# Side-chain replacements in a nanobody against a Thiomonas DUF2383 protein

The target is a DUF2383 domain-containing protein from Thiomonas, possibly just one domain of it.

Target sequence: MPSRSTDPLQALKTMLDDARKAYLDTLQACDRAVRRGDDSALDALQRDAANRFAVLQHLAQQWPLRAARHTPWTMPDPAAHPSAKQPPHQ

The binder is a 118-residue nanobody, numbered sequentially rather than by an antibody scheme.

Starting sequence: QVQLVEYGGGSVQAGGYLRLSCVASGSSFFIYIMGWYRQAPGKERELVASISLSGITEYADSVKGRFTISRDNAKNTVYLQMNSLKPEDTAVYYCAAQYGSRRRFDYWGQGTQVTVSS

Co-folded model of the target and the binder:
């Protein structure tokens, strides 16, 4: 039993949002390493991204068990966002 | 190593639509830049669309506004939604994957035929 009552749904959502941000930030760092030609940095970031994706998948699996009556949390996909379809020209 | 298989090709009348998918197997799909290329008979292979790890997209001028590339890292899949198809879109479409800073695609699918008749 937790010693202090925090809304379990909100706590899980916060953990998921933090994990999502960390994963997406790492993907953006990978993109920057590619643009600057830094394959050594990309190799290291690849391992970080794999670890952060695994954490995110683990936490996401807990979402339906705890929050079935609420809006489902879904795995992030940068390409599924309408704003990520195409960069501006120039 | 990644292996790529394209799905969703076929024949459609001009003005129609198709959605291609490319399913990746092997390690670490999410670290590849993914692209769609096409090759019409007697022509050189050309880049149609690409999508970076973080979702930055690029398109050939000939398909802008009609085609949309997307990816689903949880399903190891990249998609090409093709709307307002024209006979000049007729080609074999290839999925490709690039790793590293060298701007070249190292891994290729076998291709899927798209035929657009007037």
């Amino acid at each position: 039993m937790p010693s202090r009552s925090t809304d379990p749904l909100q706590a899980l959502k916060t953990m998921l949002d933090d994990a999502r941000k960390a994963y997406l930030d790492t993907l953006q760092a990978c993109d920057r390493a590619v643009r600057r030609g830094d394959d050594s940095a990309l190799d290291a970031l690849q391992r970080d991204a794999a670890n952060r994706f695994a954490v995110l998948q683990h936490l996401a699996q807990q979402w339906p068990l705890r929050a079935a009556r609420h809006t489902p949390w879904t795995m992030p996909d940068p390409a599924a966002h309408p704003s990520a379809k195409q960069p501006p020209h120039q | 190593q990644v292996q790529l298989v394209e799905y969703g090709g076929g024949s459609v009348q001009a003005g129609g639509y198709l959605r291609l998918s490319c399913v990746a197997s092997g390690s670490s799909f999410f670290i590849y830049i993914m692209g769609w290329y096409r090759q019409a008979p007697g022509k050189e292979r050309e880049l149609v669309a690409s999508i970076s790890l973080s979702g930055i997209t690029e398109y050939a001028d000939s398909v802008k506004g009609r085609f949309t590339i997307s990816r689903d890292n949880a399903k190891n899949t990249v998609y090409l939604q093709m709307n307002s198809l024209k006979p000049e879109d007729t080609a074999v479409y290839y999925c490709a994957a690039q790793y590293g800073s060298r701007r070249r695609f190292d891994y290729w699918g076998q291709g899927t035929q798209v035929t657009v008749s007037s």

The target's site combines a helical surface, between Tyr23 and Gln57, with a loop running from about Met75 to Gln86. Every structure and outcome here is a computed prediction, untested by experiment. Each round is compared with the parent sequence, the best design so far.

## Round 1: S52P/S101L

If built, would S52P/S101L outbind the parent sequence? Probably not; it is predicted to fall short.

Binder Ser52 in CDR2 hydrogen-bonds to target Asp31, while Ser101 in CDR3 bonds to target Asp39 and rests against Val34. Both hydroxyls disappear, and no reliable binding arrangement emerges. Either replacement could be responsible.

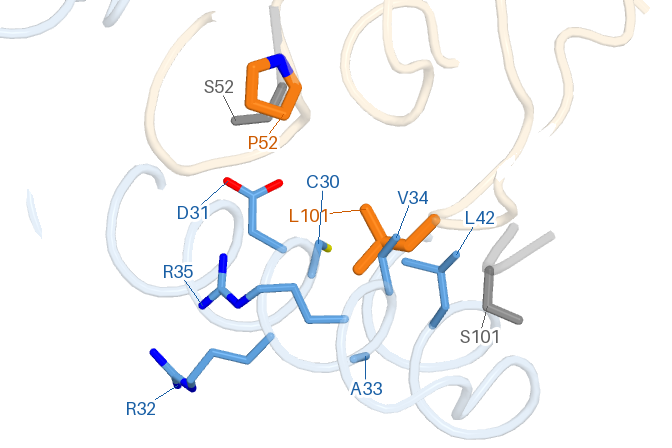
S52P/S101L overlaid on the parent's pose near target Asp31 and Val34, with old side chains gray, new ones orange and target residues blue. Throughout, dashed lines are the polar contacts of just the one model drawn; the text counts only contacts that most of the models share.

## Round 2: S54N

How does S54N alter recognition of the target? Predicted recognition worsens.

Binder Ser54 in CDR2 lies against target Leu27 and Gln28 and bonds to Asp31 through both backbone and side chain. The variant's placement is uncertain. Asparagine is also polar, but may be too long to reproduce that geometry.

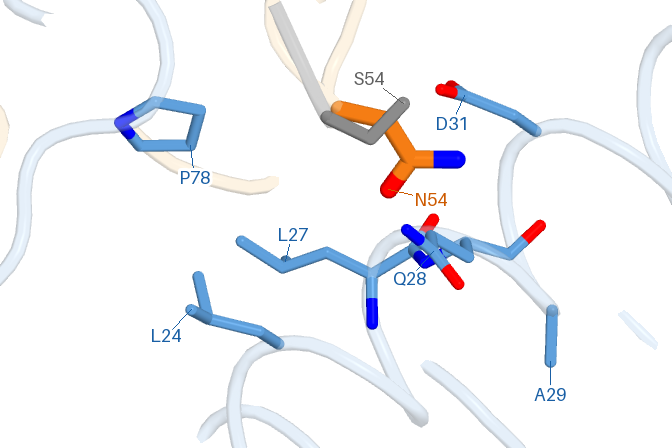
S54N overlaid on the parent's pose near target Leu27, Gln28 and Asp31.

## Round 3: I31L

How would you characterise binding after I31L? It is essentially unchanged in the model, so the parent sequence stays.

Either isomer at this CDR1 position touches target Gln46, suggesting that branching matters little here. Binder Arg71 gains contact with target Pro78, without evident benefit.

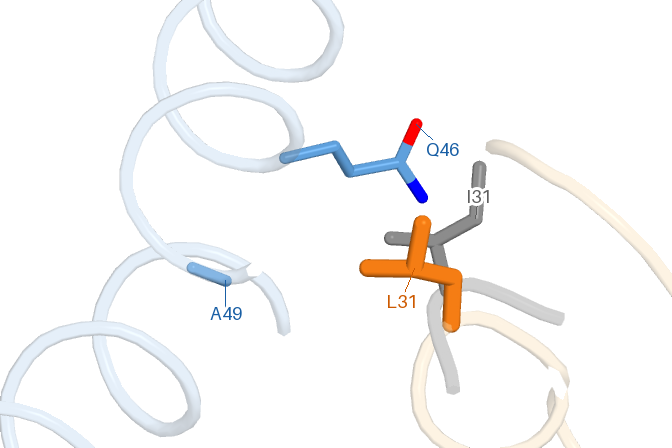
I31L beside target Gln46 and Ala49.

## Round 4: L53E/T57Q

Does L53E/T57Q improve, impair or maintain binding? It likely impairs it, by the prediction.

In CDR2, binder Leu53 sits against target Cys30 and its backbone bonds to Asp31, whereas Thr57 has no consistent partner. The variant finds no dependable pose. Glutamate may be repelled by Asp31, though its effect cannot be separated from that of T57Q.

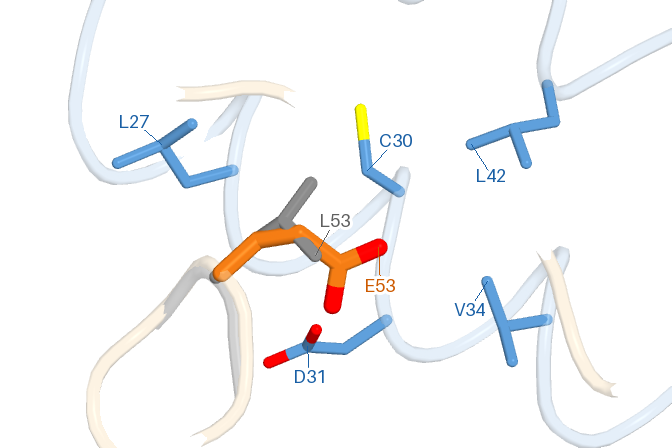
L53E overlaid on the parent's pose near target Cys30 and Asp31.

## Round 5: S101Y

Might S101Y be expected to bind more poorly? Yes, poorer binding is expected.

Binder Ser101 reaches target Val34 and Asp39, but the tyrosine variant cannot be placed with confidence. Tyrosine keeps a hydroxyl, yet carries it beyond a ring, perhaps too far out to bond to Asp39.

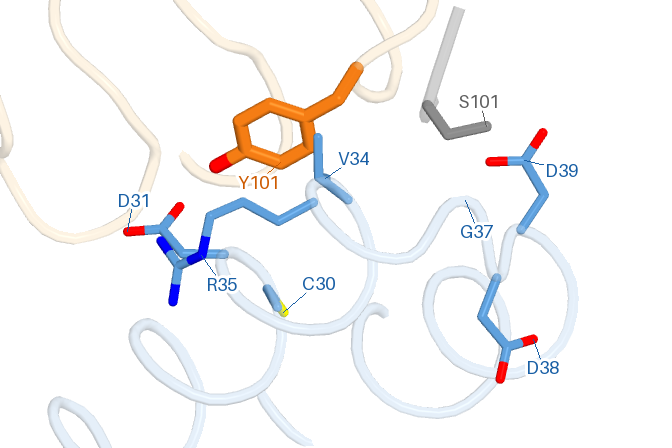
S101Y overlaid on the parent's pose near target Val34 and Asp39.

## Round 6: S101H

Does S101H make the binder stick better? No, predicted binding stays roughly where it was, and serine is retained.

Histidine preserves the hydrogen bond to target Asp39, exchanging contact with Val34 for contact with Gly37 and Asp39. A ring is therefore tolerated, apparently if it offers a donor at a suitable distance.

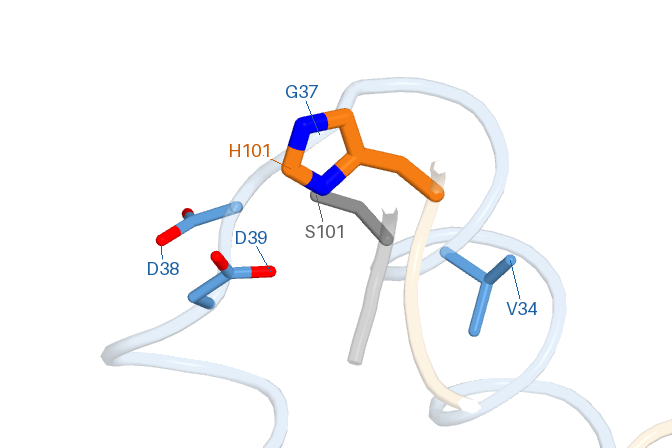
S101H beside target Val34, Gly37 and Asp39.

## Round 7: S54F/Y99L

Would S54F/Y99L beat the parent sequence at binding? Probably not; the model puts it behind.

Binder Ser54 gives up the hydroxyl that bonds to target Asp31, and Tyr99 in CDR3, which touches and bonds to target Gln46, also becomes nonpolar. No convincing complex results. Either loss, or phenylalanine's bulk, might explain this.

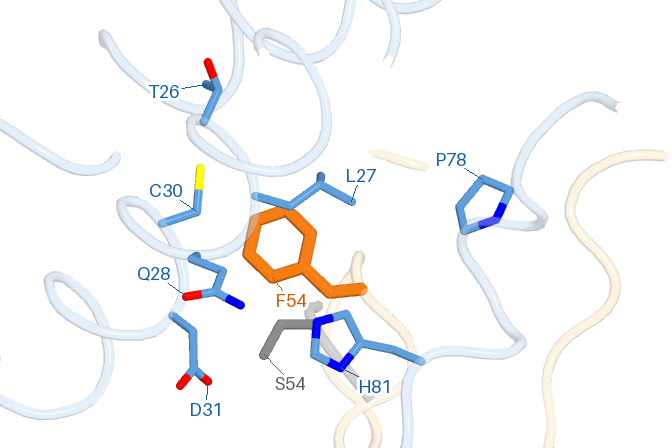
S54F beside target Leu27, Gln28 and Asp31.

## Round 8: S52R

What does S52R do to recognition? It worsens in the prediction.

Arginine could in principle replace binder Ser52's hydrogen bond to target Asp31 with a salt bridge, but the variant has no well-defined pose. Complementary charge probably cannot help when a long side chain must fit where serine did.

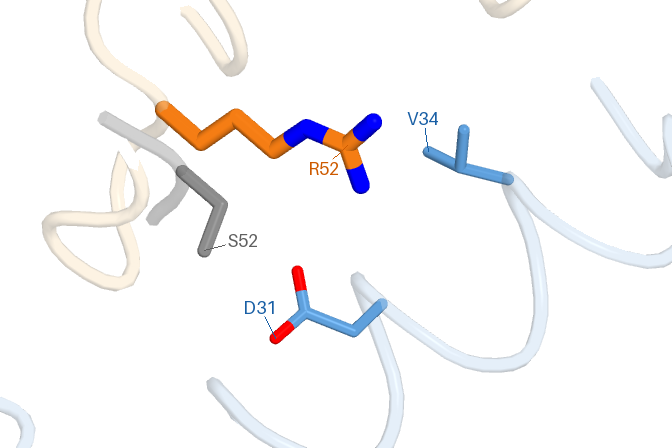
S52R beside target Asp31 and Val34.

## Round 9: S54T/G55P

What is the binding outcome of S54T/G55P? Impaired binding is predicted.

Threonine retains binder Ser54's hydroxyl but adds a methyl near target Asp31. Proline stiffens CDR2 where Gly55 grazes target Pro78 and Ala79. The pose becomes unreliable, possibly through crowding or backbone strain, and neither replacement can be singled out.

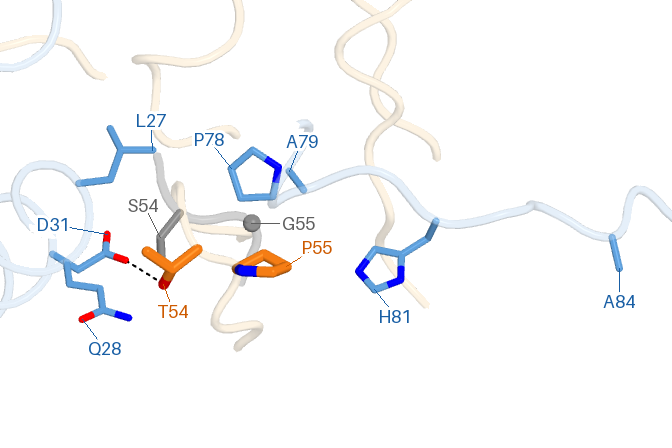
S54T/G55P beside target Asp31, Pro78 and Ala79.

## Round 10: G55N

Would you estimate that G55N improves, impairs or maintains binding? Predicted binding is impaired.

Binder Gly55 only brushes target Pro78 and Ala79, so lost contacts hardly explain why this variant has no settled placement. The loop may need glycine's backbone freedom or lack room for a side chain.

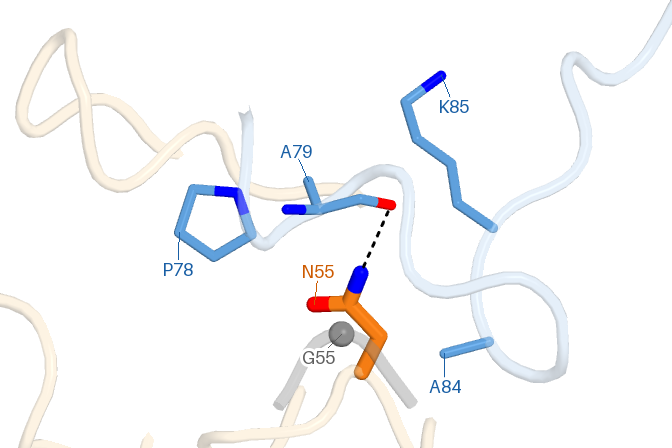
G55N beside target Pro78 and Ala79.

## Round 11: F30L

Should we expect F30L to bind more poorly? Yes, weaker binding is predicted.

Binder Phe30 in CDR1 covers target Ala49 and Ala50. Leucine is smaller though still hydrophobic, and yields no trustworthy pose. Hydrophobicity alone seems insufficient here, and shape may matter.

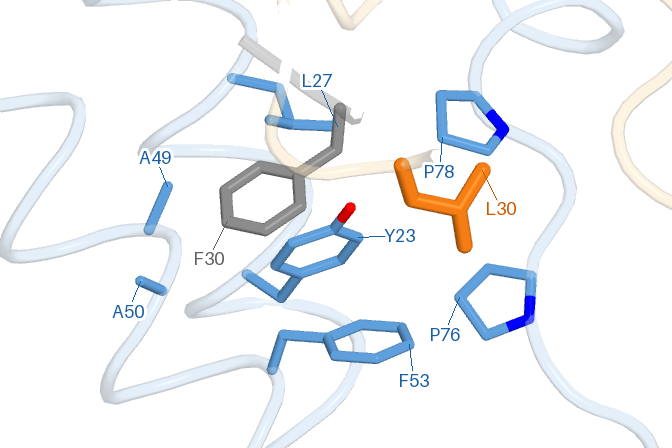
F30L beside target Ala49, Ala50 and Phe53.

## Round 12: L53M

Does L53M help the binder hold the target? Yes, it improves predicted binding and joins the parent sequence.

Binder Leu53 touches target Cys30, and methionine extends that contact to Asp31 and Val34 while keeping the backbone bond to Asp31. Its flexible chain may follow the helix more closely. The binder also shifts, and its Tyr99 loses the hydrogen bond to target Gln46.

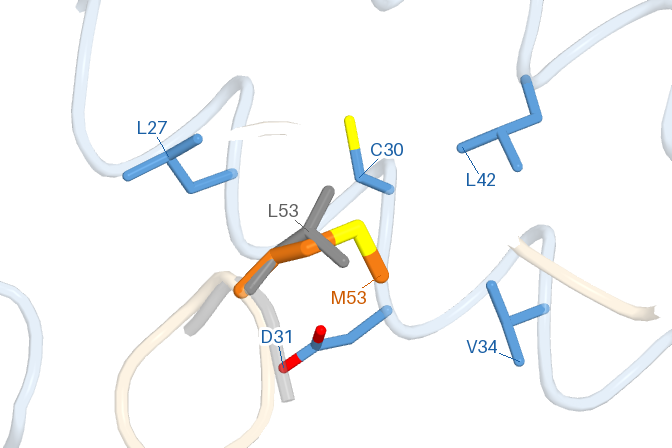
L53M beside target Cys30, Asp31 and Val34.

## Round 13: F30I/F105I

Were F30I/F105I built, would it outbind the parent sequence? Most likely yes, according to the model, and both replacements are carried forward.

Binder Phe30 now touches target Ala50, whereas Ile30 meets target Phe53. The pose moves, bringing binder Asn73 against that same ring. Position 105 in CDR3 has no persistent target contact before or after. The new packing is a plausible benefit, but an indirect contribution from F105I cannot be excluded.

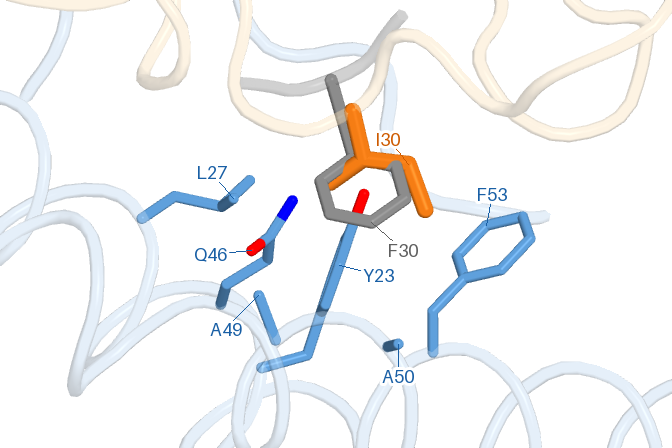
F30I beside target Ala50 and Phe53.

## Round 14: S101D

How does S101D affect recognition? Predicted recognition worsens sharply.

Binder Ser101 now contacts target Val34 and Gly37 and bonds to Asp39 through backbone and side chain. Aspartate replaces a donor with a negative charge beside another carboxylate. Repulsion plausibly explains why no credible pose remains.

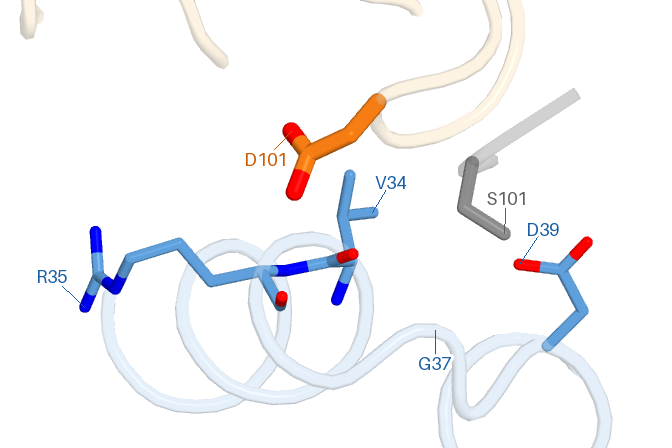
S101D overlaid on the parent's pose near target Val34, Gly37 and Asp39.

## Round 15: M53I

How would you describe the outcome of M53I? Predicted binding improves, and Ile53 enters the parent sequence.

Binder Met53 touches target Cys30, Asp31 and Val34, while isoleucine touches Leu27 and Cys30. The backbone bond to Asp31 survives. A stiffer, beta-branched side chain may fit this hydrophobic patch better, even with fewer neighbours.

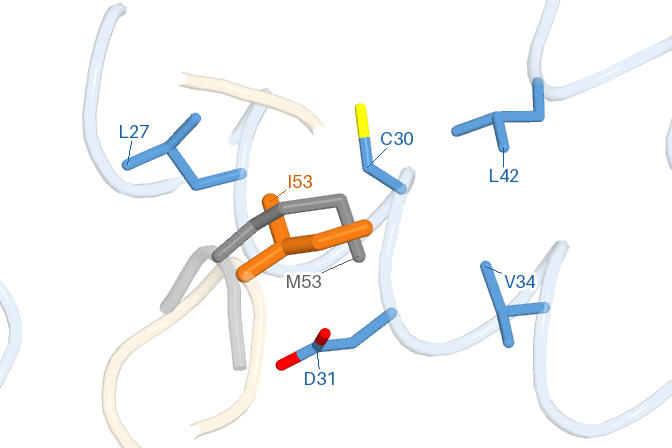
M53I beside target Leu27, Cys30 and Asp31.

## Round 16: T57Y/S101G

Is T57Y/S101G likely to improve, impair or maintain binding? The model suggests severe impairment.

Binder Thr57 scarcely reaches target Gln86, while Ser101 touches Gly37 and bonds to Asp39. The variant has no clear binding arrangement. Glycine removes the hydroxyl and may loosen CDR3, but the bulky tyrosine could share responsibility.

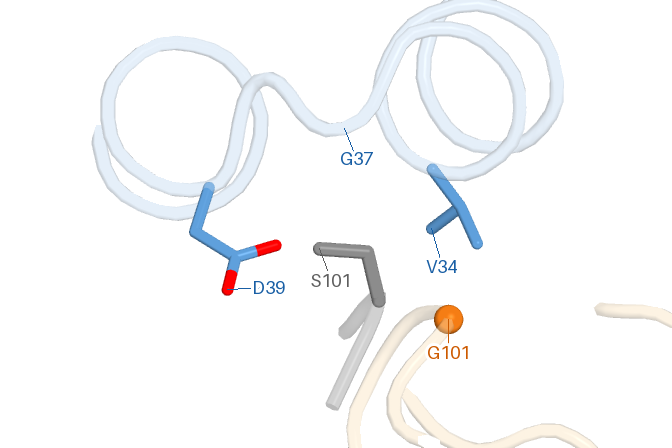
S101G overlaid on the parent's pose near target Gly37 and Asp39.

## Round 17: I53Y

Might I53Y be expected to bind more poorly? Yes, far poorer binding is expected.

Tyrosine gives up binder Ile53's contact with target Leu27 but touches Cys30, Asp31, Val34 and Leu42, keeps the backbone bond to Asp31, and bonds to Gln46. The pose shifts: binder Ile30 gains target Ala50, Ile31 gains a backbone bond to target Gln46, and Ser101 loses target Gly37. These richer contacts do not explain the decline, though the ring may force a poorer overall fit.

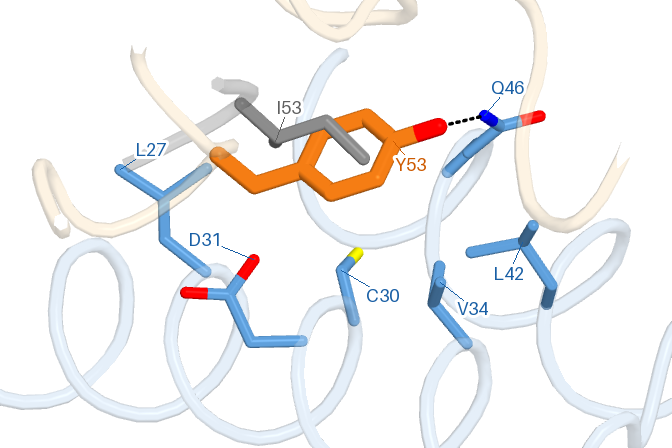
I53Y beside target Cys30, Asp31, Val34, Leu42 and Gln46.

## The resulting design

The best design comes from round 15 and carries F30I/L53I/F105I relative to the start. It is predicted to bind far better than the starting nanobody, with a confidently modelled interface.

Final sequence: QVQLVEYGGGSVQAGGYLRLSCVASGSSFIIYIMGWYRQAPGKERELVASISISGITEYADSVKGRFTISRDNAKNTVYLQMNSLKPEDTAVYYCAAQYGSRRRIDYWGQGTQVTVSS

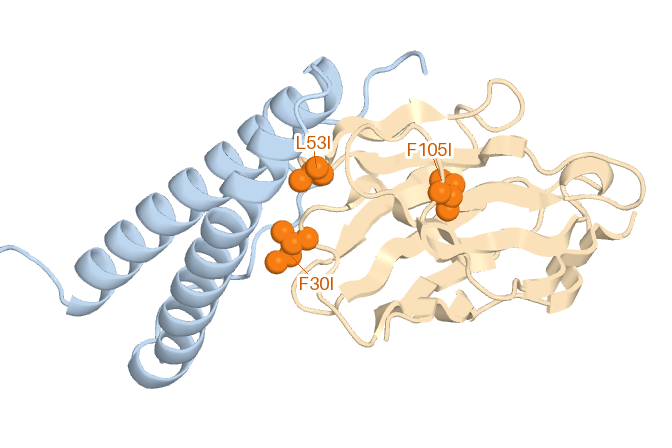
The final complex, with the target pale blue, the binder pale orange and side chains that differ from the start as orange spheres.

## What this target wants from a binder

The predictions favor small hydrogen-bond donors facing the target's aspartates. Binder Ser52 and Ser54 engage target Asp31, with Gly55 best left as glycine. Binder position 101 calls for a donor to target Asp39, with serine and histidine comparable where tested.

They also favor well-fitted aliphatic side chains. At binder position 53, isoleucine against target Leu27 and Cys30 leads methionine, which leads leucine. Binder Ile30 meets target Phe53, although its benefit is seen only together with F105I. Binder position 31 accepts isoleucine or leucine against target Gln46.

Around this core, binder Ile51 and Arg71 contact target Ala79 and Pro78 respectively. Binder Asn73 bonds to target Tyr23 and touches Phe53, and binder Tyr99 rests on target Leu42 and bonds to Asp43.

The predictions argue against negative charge facing the aspartates, larger residues at binder positions 52, 54 and 55, leucine at 30, and tyrosine at 53 or 101. On this surface, fit appears to matter more than added contacts.